# Side-chain replacements in a minibinder against RayT

The target was the REP element-mobilizing transposase RayT from Cecembia, possibly a single domain of it: MKHSHSEIWTHLVLSTKYQTSVFGKAEIHCISEAIGEFADEHGNKSVTFAVLPEHIHILLKLPENMSLNGLVSHLQTFIQSKLKKNGEVNSNFQWEKDYHAHSVSTNRLSVERSAIQRQTLKHQEITLEEELKFLGL

The starting design was a 77-residue minibinder: MTPEERRRLAEANRRMPELLAEVRADEIPEAAPVRAVFADVFREFRETGDVRSALLLAWDGEIIAKRIRDLSERLAQ

The site was a mostly helical surface of RayT, combining basic R108, R118 and K122, acidic E125, and hydrophobic V111, A115, L121, I126 and F134. The binder met it with helices 2 and 3 and the loop between them. Residues numbered above 100 are the target's. All structures and outcomes here came from computation, not from measurements of affinity.

## 1. D70->H

Binder D70, on helix 3, lay close to the like-charged target E125. With histidine there, predicted binding was much stronger. H70 hydrogen-bonded to E125 and packed against it, although binder K66 lost its salt bridge to that residue. Trading repulsion for a hydrogen bond probably explained the gain, and H70 was carried forward.

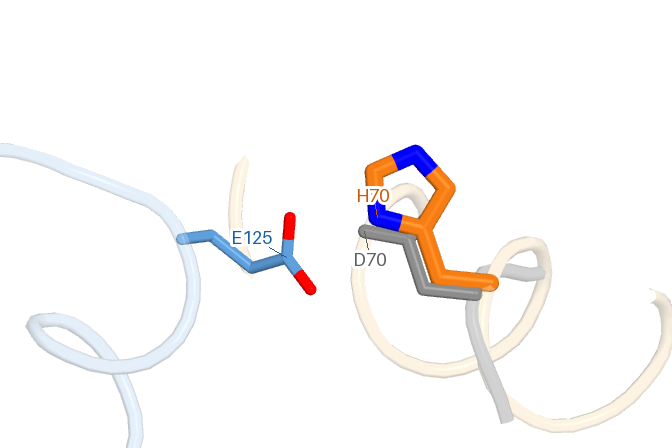
D70->H beside target E125, with the old side chain gray, the new one orange and target residues blue. Here and below, any dashes link polar atoms that lie close in one sampled model; the text follows the consensus of the predictions, so the two can differ.

## 2. W59->Y

Binder W59, on helix 3, rested against target I126, E131 and F134. Computed binding went down sharply with tyrosine. Y59 kept only the F134 contact, and the pose shifted. A smaller ring with a projecting hydroxyl may have fitted this surface poorly.

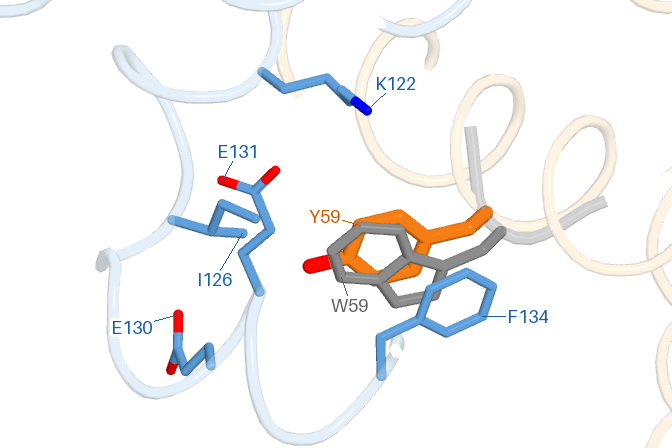
W59->Y with target K122, I126, E130, E131 and F134.

## 3. D60->N

In the middle of helix 3, D60 formed salt bridges with target R118 and K122 and packed against the latter. Asparagine was predicted to weaken binding greatly, and the binder could not be placed reliably. Since the two side chains are nearly the same shape, the lost negative charge was the likely cause.

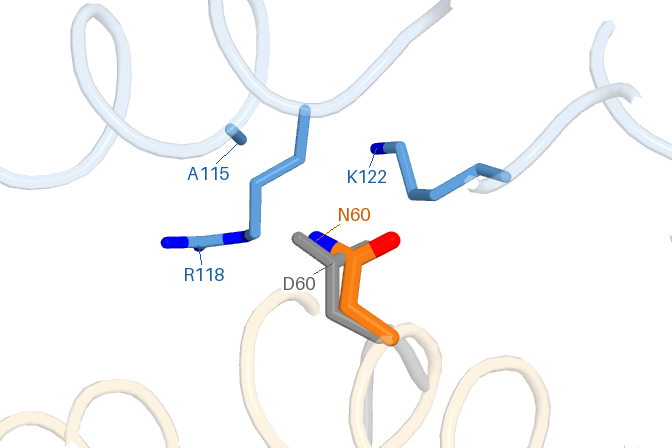
D60->N laid onto the earlier design's pose, with target A115, R118 and K122.

## 4. W59->H

Histidine replaced the tryptophan that touched target I126, E131 and F134. Predicted binding was essentially unchanged, and W59 stayed. H59 touched only F134, while binder S53 gained a hydrogen bond to target R108. Tyrosine had lost the same contacts, so those losses alone did not explain the differing outcomes.

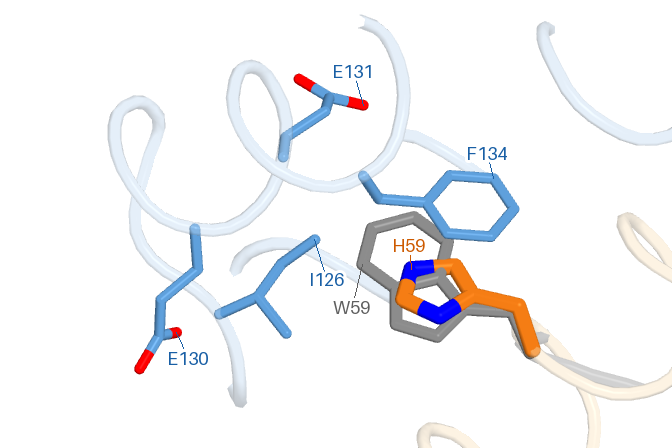
W59->H with target I126, E130, E131 and F134.

## 5. I63->Y

Binder I63, on helix 3, nestled against target K122, E125 and I126. The modelled interface deteriorated severely with tyrosine, and no dependable pose emerged. The long, rigid ring was probably too bulky for this space.

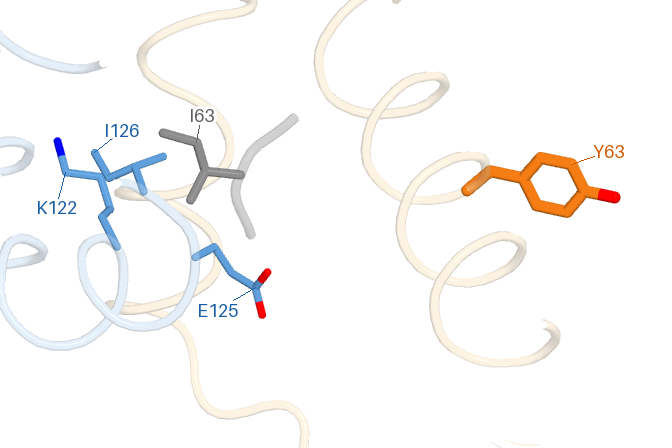
I63->Y laid onto the earlier design's pose, with target K122, E125 and I126.

## 6. D50->Y

From the loop before helix 3, D50 packed against target R108 and formed a salt bridge with it. Predicted binding was far weaker with tyrosine, and the binder's placement became uncertain. Lost charge, added bulk or a disturbed loop could each have contributed.

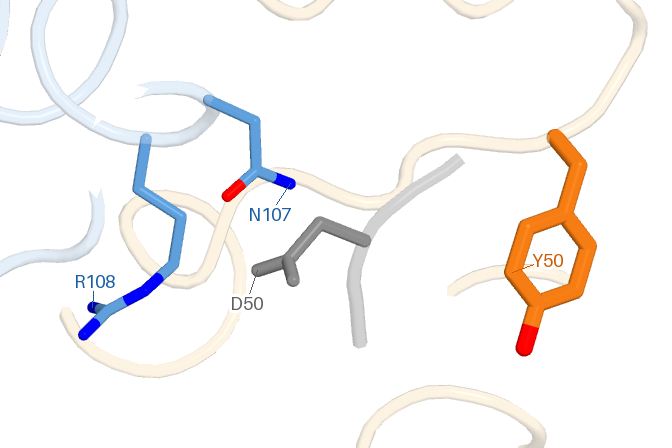
D50->Y laid onto the earlier design's pose, with target N107 and R108.

## 7. S53->T

Binder S53, early in helix 3, sat against target V111. Threonine sent computed binding down steeply. T53 only grazed R108 and V111, binder R52 stopped packing against R108, and binder L56 lost A115. The extra methyl group may have held this end of the helix off the target.

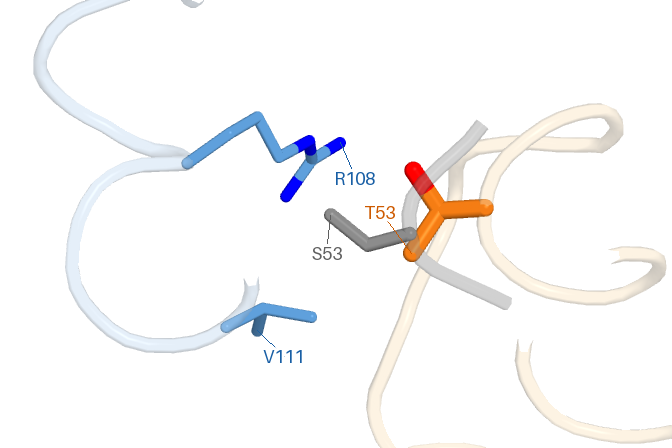
S53->T with target R108 and V111.

## 8. W59->I

Isoleucine took the place of the indole lying against target I126, E131 and F134. Predicted binding became much weaker, with no trustworthy pose. Hydrophobicity alone was apparently insufficient. A flat ring may have mattered, though tyrosine showed that not every ring would serve.

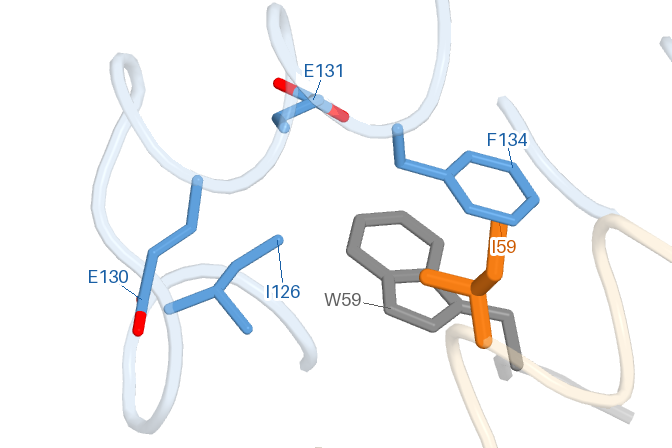
W59->I laid onto the earlier design's pose, with target I126, E130, E131 and F134.

## 9. D50->E

This replacement lengthened the loop aspartate paired with target R108 by a methylene. The modelled interface deteriorated markedly, and the pose was left unresolved. Because the charge was preserved, aspartate's short reach or its influence on loop shape probably mattered.

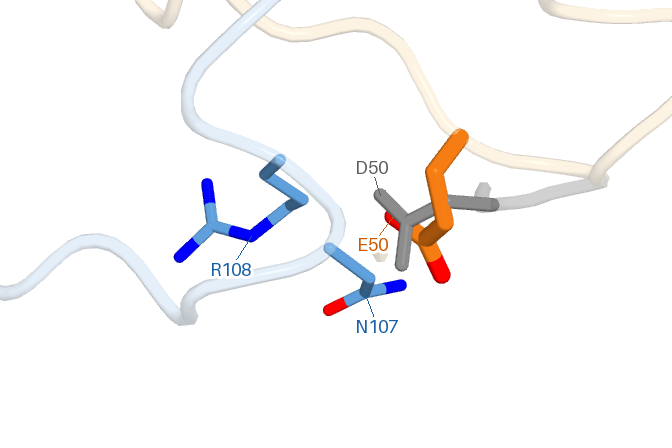
D50->E laid onto the earlier design's pose, with target N107 and R108.

## 10. E44->Q

On helix 2, E44 hydrogen-bonded to target S114 and formed a salt bridge with R118. Glutamine was predicted to strengthen binding, and Q44 joined H70 in the best design so far. It kept the hydrogen bond and gave up the salt bridge, so the contacts did not explain the gain. With binder D60 already pairing with R118, a neutral amide may have been less costly to bury.

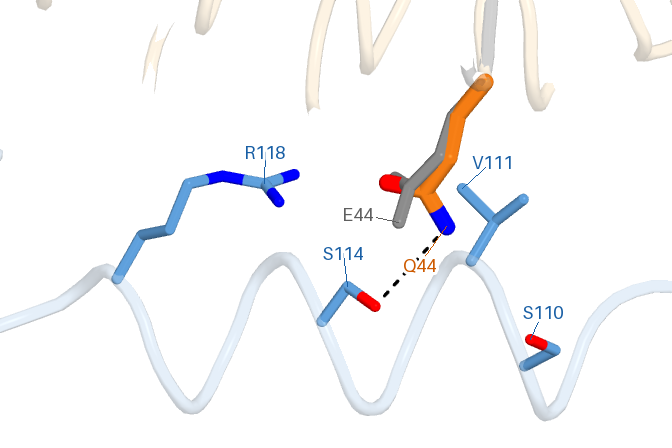
E44->Q with target S110, V111, S114 and R118.

## 11. Q44->H

Histidine replaced the newly adopted glutamine, which hydrogen-bonded to target S114. Computed binding fell a long way, and no convincing complex was found. The stiffer ring perhaps could not present a hydrogen-bonding group in the same place.

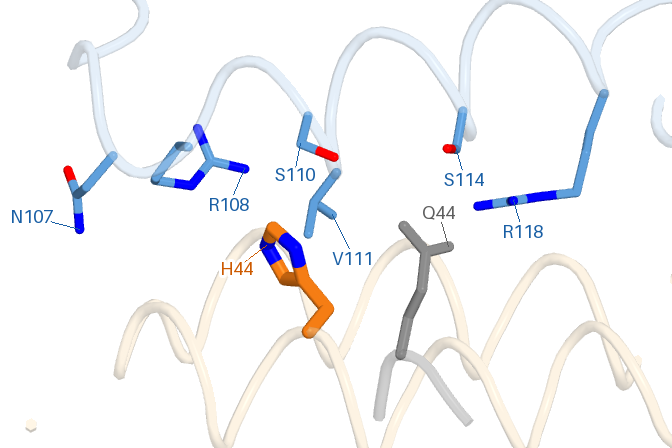
Q44->H laid onto the earlier design's pose, with target N107, R108, S110, V111, S114 and R118.

## 12. I63->Q

The isoleucine contacting target K122, E125 and I126 became glutamine. Predicted binding was far weaker, and the docking was unreliable. Together with the tyrosine result, this suggested a need for compact, nonpolar packing against I126 and the carbon stems of its charged neighbors.

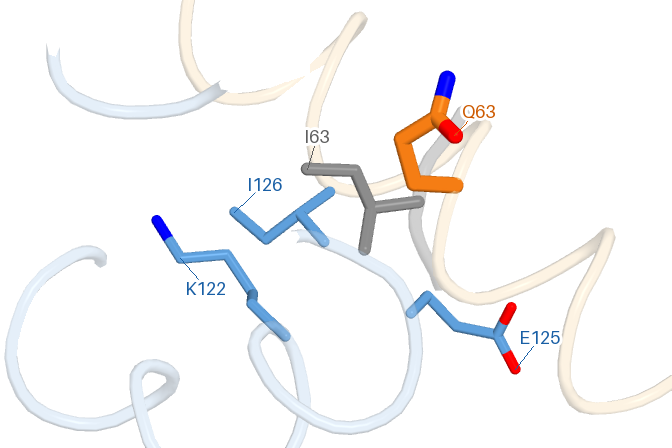
I63->Q laid onto the earlier design's pose, with target K122, E125 and I126.

## 13. Q44->S

Binder Q44, the hydrogen-bond partner of target S114, was shortened to serine. The modelled interface deteriorated badly, leaving the binder's position in doubt. Serine was probably too short to span the gap that glutamate and glutamine had both bridged.

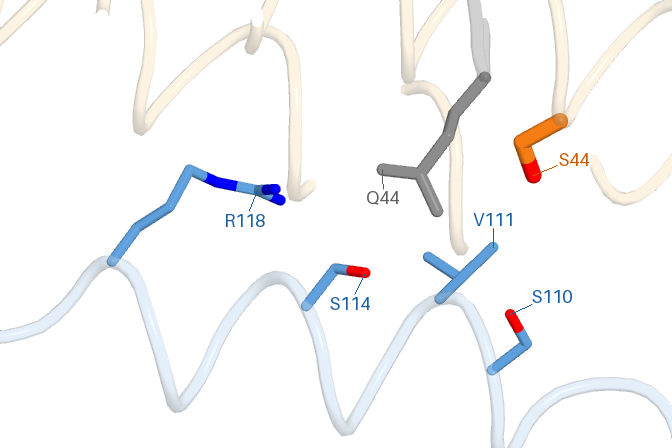
Q44->S laid onto the earlier design's pose, with target S110, V111, S114 and R118.

## 14. L56->T

Binder L56, on helix 3, covered target A115 and F134. Computed binding went down with threonine. T56 touched V111 instead, and binder D50 gained a hydrogen bond to target N107. Neither seemed to make up for leucine's longer hydrophobic reach.

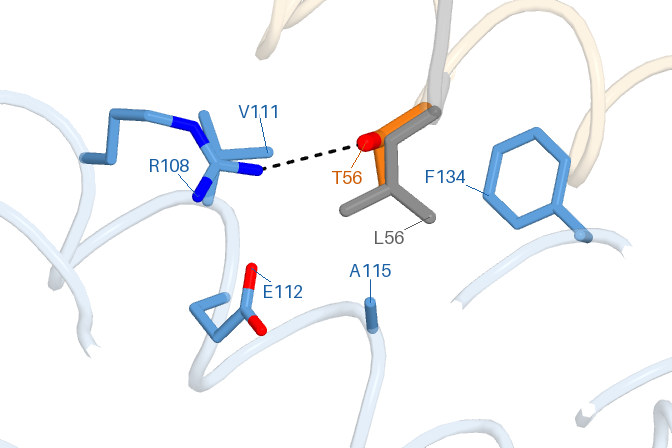
L56->T with target R108, V111, E112, A115 and F134.

## 15. P33->A

Binder P33, in helix 2, had no persistent contact with the target. Alanine was predicted to weaken binding substantially. A33 made no lasting contact either, so the contacts offered no explanation. Proline's constrained backbone may have helped position the helix.

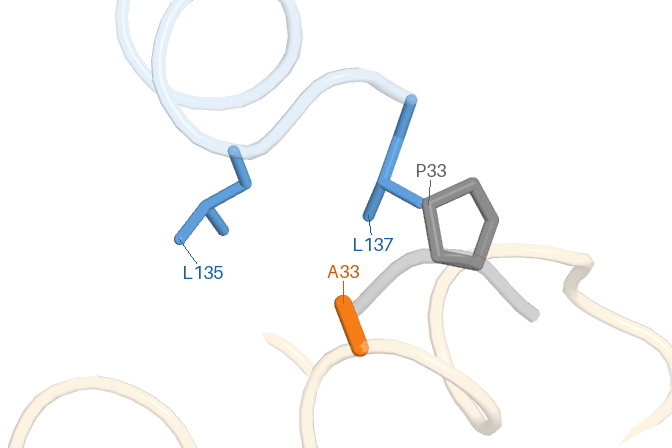
P33->A with the old binder laid onto the new pose, showing target L135 and L137.

## 16. D60->F

Phenylalanine replaced the aspartate that bridged target R118 and K122. Predicted binding was much weaker, and no credible pose was obtained. As with asparagine, losing the charge was the likely problem, perhaps compounded by crowding.

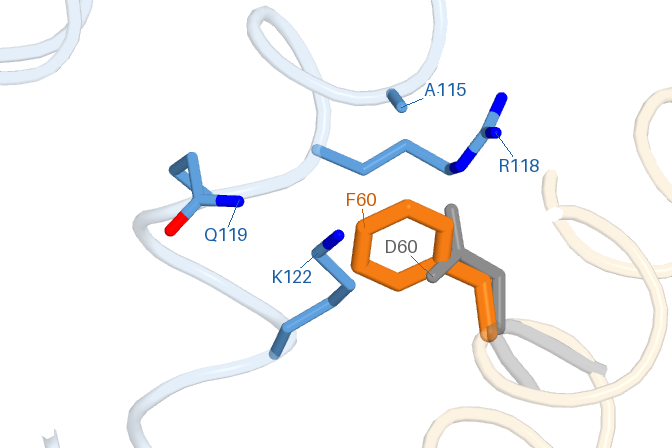
D60->F laid onto the earlier design's pose, with target A115, R118, Q119 and K122.

## The best design and what the target wants

The best design overall was design 10, carrying D70->H and E44->Q: MTPEERRRLAEANRRMPELLAEVRADEIPEAAPVRAVFADVFRQFRETGDVRSALLLAWDGEIIAKRIRHLSERLAQ

Its interface was modelled with confidence, and its predicted binding was much stronger than that of the start.

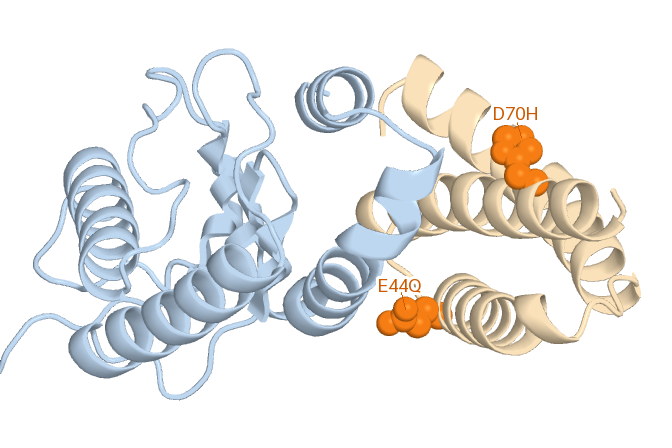
The whole final complex, with the target pale blue, the binder pale orange and the side chains that differ from the start as orange spheres.

The predictions favored an interface carried mainly by binder helix 3 and the loop before it. They called for aspartate at 60 to meet target R118 and K122, and aspartate at 50 to meet R108. Packing was best served by a small serine at 53 against V111, leucine at 56 over A115 and F134, and isoleucine at 63 against I126. Position 59 suited tryptophan, with histidine comparable. Toward the edges, the models preferred glutamine at 44 for S114 and histidine at 70 for E125. Binder V37, V41, L57, I64 and R67 also made contacts but were never varied.

The predictions argued against an acid facing E125, removing the charge at 60, lengthening 50, adding a branch at 53, shortening 44 or 56, tyrosine or isoleucine at 59, and bulky or polar side chains at 63. They also favored keeping P33, despite its lack of steady contact with the target.